Side-chain substitutions in a minibinder against plastocyanin

The target is plastocyanin from Synechococcus elongatus.

Target sequence: QTVAIKMGADNGMLAFEPSTIEIQAGDTVQWVNNKLAPHNVVVEGQPELSHKDLAFSPGETFEATFSEPGTYTYYCEPHRGAGMVGKIVVQ

Starting binder sequence: SSEEAYERFLKELIKLQEEFLKNKTRESLEKFKREVRRKFEEAGGKSPKMKKAAEAFIATAEEIVRENQ

Predicted complex (target, then binder):
């Protein structure tokens, strides 16, 4: 399955929405550029799952497929100091 | 390389934004905008990619202050 995460919450906060998700191994996460760009996704210790290039345009998306079970933490590099962090639990 | 220069520029903007986020006032916003523009000029003042990033960081900071008032 594909699970969508907004980059920049609907209420205008610098946050991933939802900030924590649970998915199955083999599922794809799609990040959708929503508000307060620019955003990227750095998955800690996982450069192949990360998308370092900044997304600027509303509605811009990028994806990563999580094949291995585990708990993955990630952040938006420009907005890490604002608390823009997320967690993906892969079962 | 130009990619290394862009990455350095982004790191500088992120550092400036971290300082701005400590107060989120109109005064700190104006300082942030000046510093971002200065960094862009120091990096040569011509890169479309850097300009786009600078403008986006400034627009986000402006929105943060507006919502904090």
């Amino acid at each position: 399955q594909t699970v969508a995460i907004k980059m920049g919450a609907d209420n205008g906060m610098l946050a991933f929405e939802p900030s924590t998700i649970e998915i199955q191994a083999g599922d794809t996460v799609q990040w959708v550029n929503n508000k307060l760009a620019p955003h990227n996704v750095v998955v800690e210790g996982q450069p192949e799952l990360s998308h370092k290039d900044l997304a600027f345009s509303p509605g811009e998306t990028f994806e990563a497929t999580f094949s291995e079970p585990g708990t993955y933490t990630y952040y938006c590099e420009p907005h890490r100091g604002a608390g823009m962090v997320g967690k993906i639990v892969v079962q | 390389s130009s990619e290394e220069a862009y990455e350095r520029f982004l790191k500088e903007l992120i550092k400036l934004q971290e300082e701005f986020l400590k107060n989120k006032t109109r005064e700190s916003l104006e300082k942030f905008k000046r510093e971002v523009r200065r960094k862009f000029e120091e990096a040569g003042g011509k890169s479309p990619k850097m300009k786009k990033a600078a403008e986006a960081f400034i627009a986000t900071a402006e929105e943060i202050v507006r919502e904090n008032q």

The structures and binding effects described here, however plausible, are computed predictions and have not been measured.

The first variant changes binder Tyr6 to Val and Phe57 to Tyr. The starting design, which is the initial reference, has no reliable pose from which to assign contacts. Relative to it, the variant probably binds worse in the predictions. It also lacks a defined pose, so contacts offer no explanation.

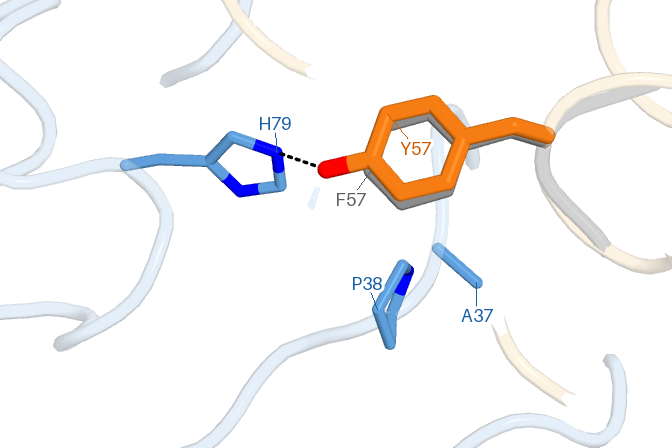
Phe57 to Tyr, with the old binder laid onto the new pose, the old side chain gray, the new orange, and target Ala37, Pro38 and His79 blue. Throughout, dashed lines are the polar contacts of just the one model drawn; some don't hold up in repeat predictions, and the text doesn't count them.

The next variant changes Tyr6 to Ile and Gln17 to His, both in helix 1. In silico, affinity improves, making this the reference. His17 rests against target Pro78 and His79 and hydrogen-bonds to the latter, while Ile6 makes no lasting contact. A ring that both packs and hydrogen-bonds may suit this loop, although neither substitution is tested alone.

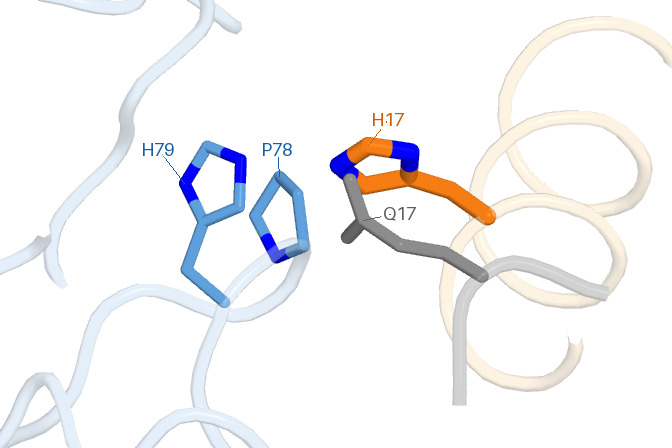
Gln17 to His, with target Pro78 and His79.

Leu10 to Phe and Thr60 to Glu follow. Leu10 contacts target Leu54, while Thr60, in helix 3, meets target Leu36 and hydrogen-bonds to the Ala37 backbone. The pair is predicted to leave binding slightly less tight. Phe10 adds target Phe56 and Glu60 hydrogen-bonds to target His79, but binder His17 loses its packing against target Pro78, which may offset these and other gains.

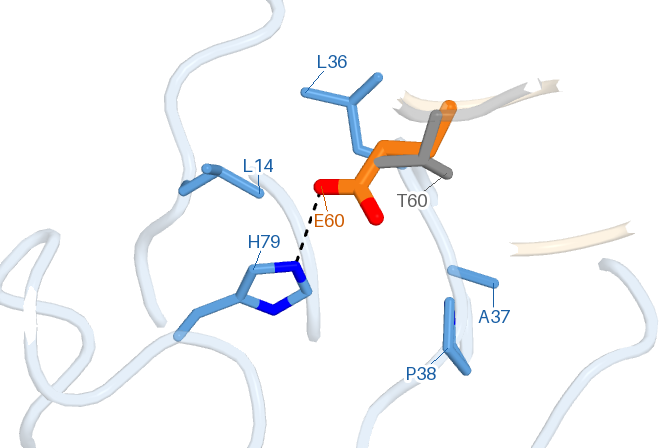
Thr60 to Glu, with target Leu36, Ala37 and His79.

His17 to Gln is paired with Ile64 to Val. His17 engages target Pro78 and His79, whereas Ile64 only grazes target Leu14. In summary, the prediction is a large setback. No dependable pose remains, and loss of the histidine's contacts seems the likelier cause.

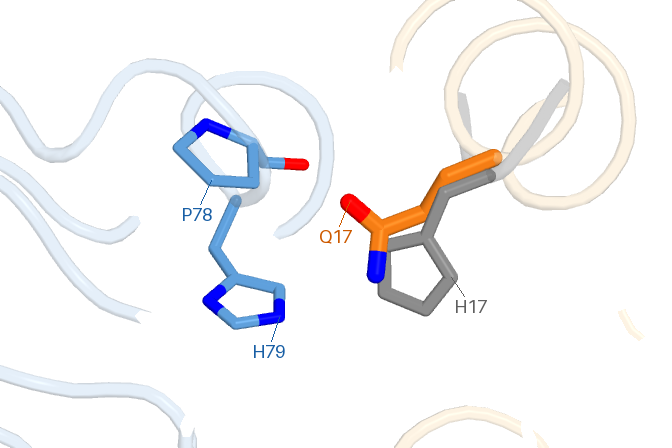
His17 to Gln, with target Pro78 and His79.

In helix 3, Phe57 to Ile accompanies Glu67 to Thr. Phe57 lies against target Pro38, Leu54 and Pro78, and Glu67 brushes target Gly12. Set against the reference, this variant is a weaker predicted binder. Its placement is uncertain, perhaps because isoleucine cannot span the nonpolar surface that the ring covers.

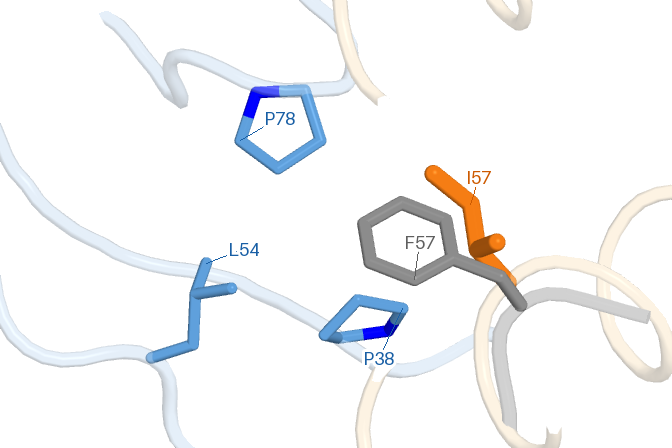
Phe57 to Ile, with target Pro38, Leu54 and Pro78.

Another variant changes binder Ile14 to Tyr and Ala56 to Val. Ile14 sits on target Glu77 and Pro78, and Ala56 on target Phe56. Relative to the reference, it is expected to bind far worse. No clear pose emerges, and either larger side chain could crowd a closely fitting site.

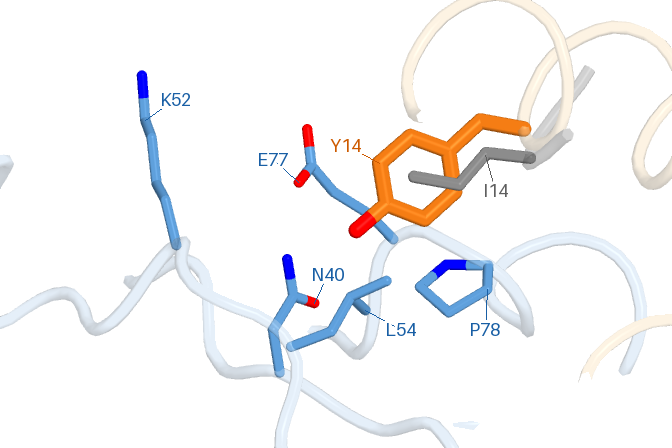
Ile14 to Tyr, with target Leu54, Glu77 and Pro78.

Thr60 to Glu is next combined with Glu67 to Leu. Thr60 contacts target Leu36 and Ala37, and Glu67 scarcely reaches target Gly12. Computed affinity improves, and both substitutions enter the reference. Glu60 lies along target Leu36, Ala37 and His79, hydrogen-bonding to the histidine, while Leu67 stays peripheral. Binder Lys52 gains contact with target Phe56, and binder Ile64 with target Leu36. Glutamate's reach plausibly helps, but the same bond forms in the slightly poorer Phe10 variant, so the accompanying substitution appears to matter.

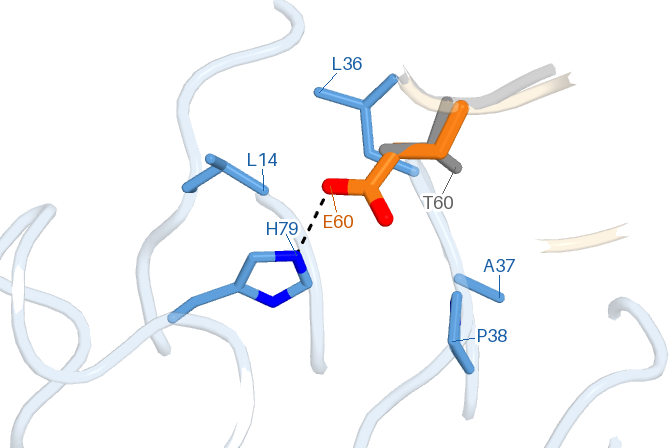
Thr60 to Glu, with target Leu36, Ala37 and His79.

Glu18 to Val and Phe57 to Trp come next. Glu18 lightly touches target Glu77 and Pro78, and Phe57 covers target Pro38, Leu54 and Pro78. The substitutions are predicted to leave the binder holding far less tightly. The pose becomes unreliable, possibly because tryptophan is too bulky or valine less favorable in the helix.

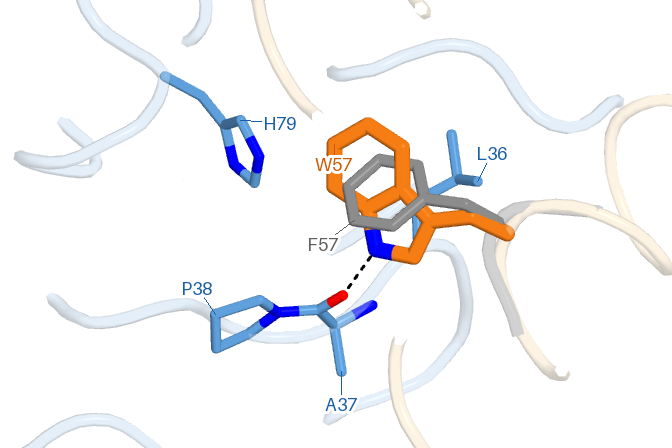
Phe57 to Trp, with the old binder laid onto the new pose near target Leu36, Pro38 and His79.

Lys31 to Arg, at a helix 2 position without persistent target contact, is paired with Glu60 to Val. Glu60 engages target Leu36, Ala37 and His79. The computed result is a large setback. Arg31 remains unengaged, Val60 keeps only target Leu36, and packing is lost at target Phe56, Glu77 and Pro78. A likely reason is that valine's short, nonpolar side chain cannot hydrogen-bond to His79.

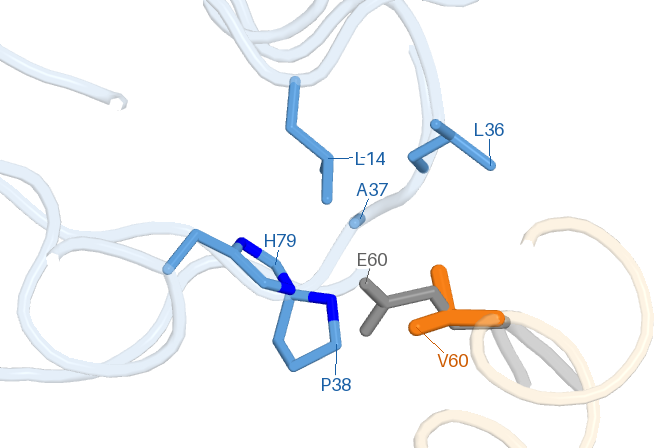
Glu60 to Val, with target Leu36, Ala37 and His79.

Ala53 to Lys and Ile64 to Met replace residues that contact target Phe56 and Leu36, respectively. Set against the reference, this variant is a far weaker binder in the model. It cannot be placed reliably. A charge beside the target's phenyl ring may be costly, though the flexible methionine could also contribute.

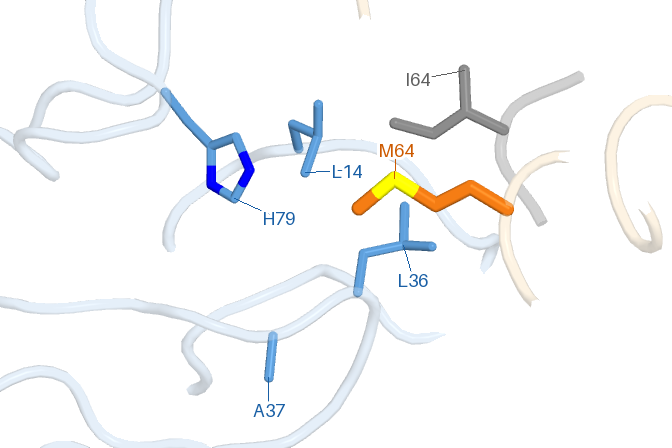
Ile64 to Met, with target Leu14 and Leu36.

His17 to Gln and Glu60 to His replace both side chains that hydrogen-bond to target His79. Relative to the reference, predicted binding is far worse. The pose is undefined, suggesting that polar replacements of different shape and charge do not reproduce the arrangement around His79.

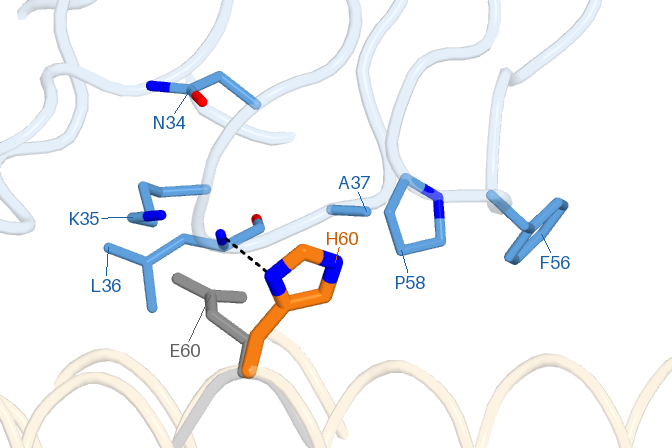
Glu60 to His, with the old binder laid onto the new pose near target Leu36, Ala37 and Phe56.

Binder Ile14 to Met is tested with Lys52 to Glu. Ile14 meets target Glu77 and Pro78, and Lys52 meets target Phe56. In silico, affinity is about on par with the reference, which is retained. Met14 keeps the same partners while Glu52 only skims Phe56, suggesting that methionine can stand in for isoleucine and that the lysine's packing adds little.

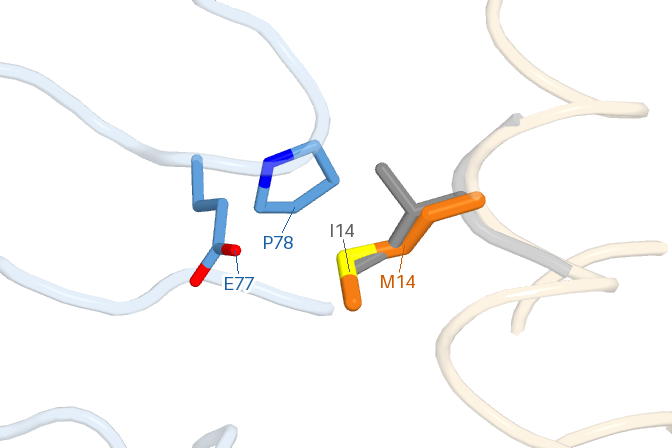
Ile14 to Met, with target Glu77 and Pro78.

Ala53 to Leu is combined with Glu60 to Gln. Ala53 touches target Phe56, and Glu60 hydrogen-bonds to target His79. The pair is expected to leave binding much looser. No trustworthy pose remains to show whether the added bulk or the lost carboxylate is responsible.

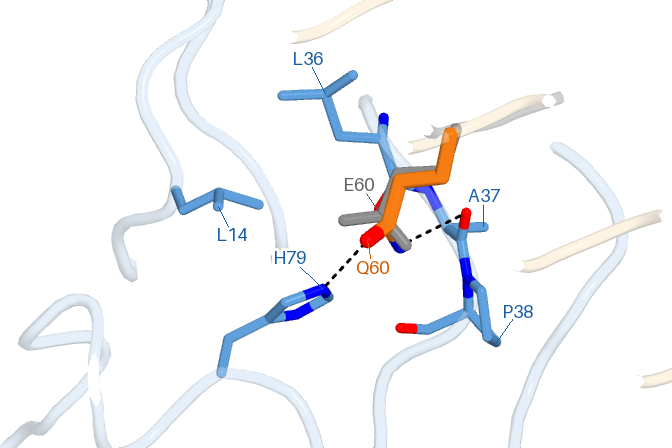
Glu60 to Gln, with target Leu36, Ala37 and His79.

Leu10 to Phe and Ala53 to Leu enlarge the residues facing target Leu54 and Phe56, respectively. The prediction is a large improvement, and this variant becomes the reference. Phe10 spans target Leu54, Glu77 and Pro78, Leu53 rests on target Phe56, and binder Ala56 gains target Pro38. Meanwhile, binder His17 loses its hydrogen bond, binder Phe57 loses target Leu54 and Pro78, and binder Glu7 approaches the like-charged target Glu77. Better nonpolar packing may outweigh these costs. Each substitution appears earlier in a poorer variant, so they may work together, and the tolerance of Leu53 here points to Gln60 as the preceding variant's problem.

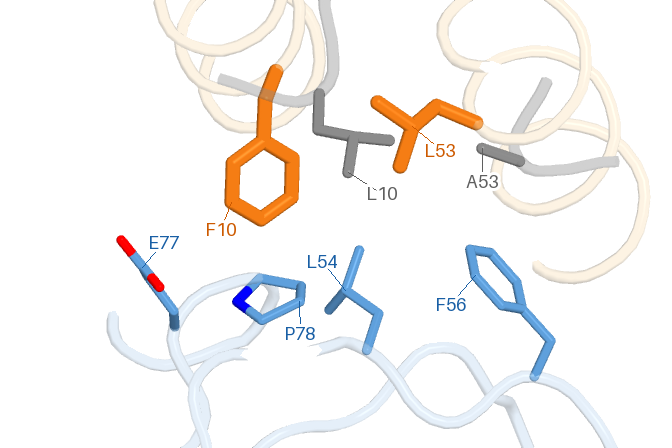
Leu10 to Phe and Ala53 to Leu, with target Leu54, Phe56, Glu77 and Pro78.

Ile6 to Tyr accompanies Ile64 to Val. Ile6 has no stable target contact, and Ile64 touches target Leu36. The variant is a roughly equivalent predicted binder, and the reference stays. Val64 retains Leu36, Tyr6 grazes target Leu54, and a salt bridge forms between binder Lys11 and target Glu77 without net benefit. This tolerance suggests that position 17 drives the earlier results in which it changes alongside position 6 or 64.

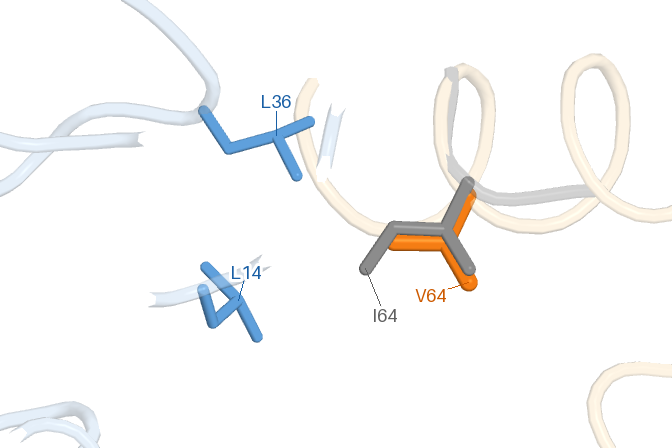
Ile64 to Val, with target Leu14 and Leu36.

His17 to Gln is then paired with Glu60 to Val. His17 now only brushes target Leu14 and His79, while Glu60 still hydrogen-bonds to His79. Relative to the reference, modelled binding is far worse. Gln17 hydrogen-bonds to the backbone of target Pro78, and Val60 contacts target Leu14 and Leu36. These contacts apparently cannot replace the bond to His79 and the packing lost by binder Ala56 and Ile64.

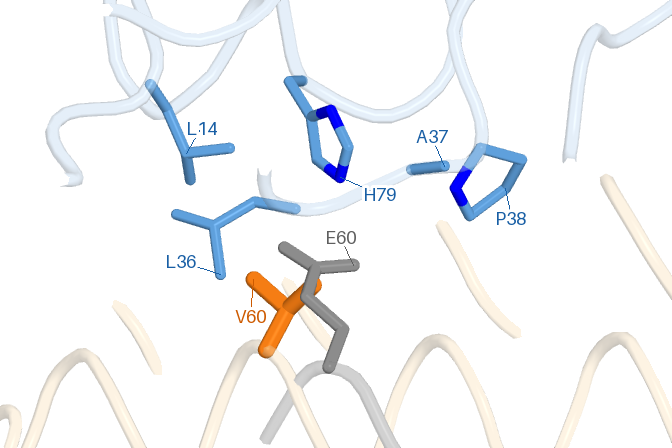
Glu60 to Val, with target Leu14, Leu36 and His79.

Phe10 to Leu is combined with Ala56 to Glu. Phe10 covers target Leu54, Glu77 and Pro78, and Ala56 sits against target Pro38 and Phe56. Computed affinity declines sharply. The binder has no settled pose, plausibly because a charge enters a snug nonpolar site while the ring's packing is removed.

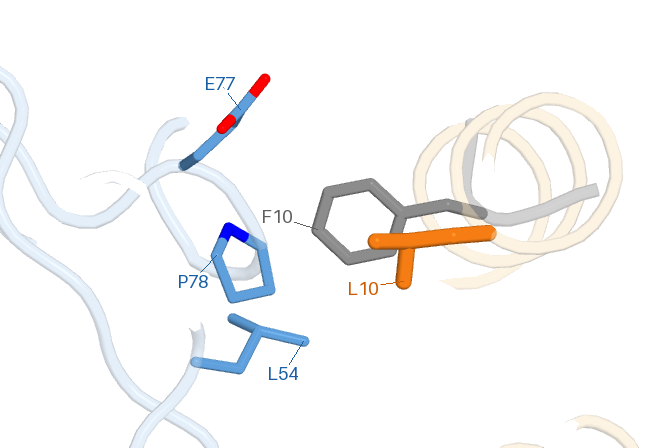
Phe10 to Leu, with target Leu54, Glu77 and Pro78.

The best design overall carries Tyr6 to Ile, Leu10 to Phe, Gln17 to His, Ala53 to Leu, Thr60 to Glu and Glu67 to Leu. It has a confidently modelled interface and is predicted to bind far better than the start.

Final binder sequence: SSEEAIERFFKELIKLHEEFLKNKTRESLEKFKREVRRKFEEAGGKSPKMKKLAEAFIAEAEEIVRLNQ

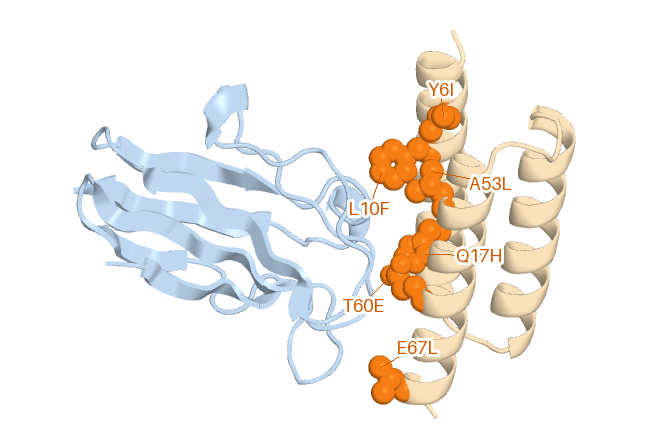
The final complex, with the target pale blue, the binder pale orange and side chains that differ from the start as orange spheres.

Against this target, the predictions favor nonpolar packing from helices 1 and 3 onto the target's loops, together with a hydrogen bond to target His79. Glu60 supplies that bond, and every variant replacing it with Val, His or Gln fares far worse. His17 is also favored, although its final contacts are light. Binder Phe10 and Leu53 together suit the surface formed by target Leu54, Phe56 and Pro78. Binder Phe57 covers target Pro38, Ile or Met at position 14 meets target Pro78, and Ile or Val at 64 meets target Leu36. With the caveat that all substitutions come in pairs, the predictions argue against Tyr at binder position 14, Gln at 17, Lys at 53, Val or Glu in place of the small Ala56, and Ile or Trp at 57.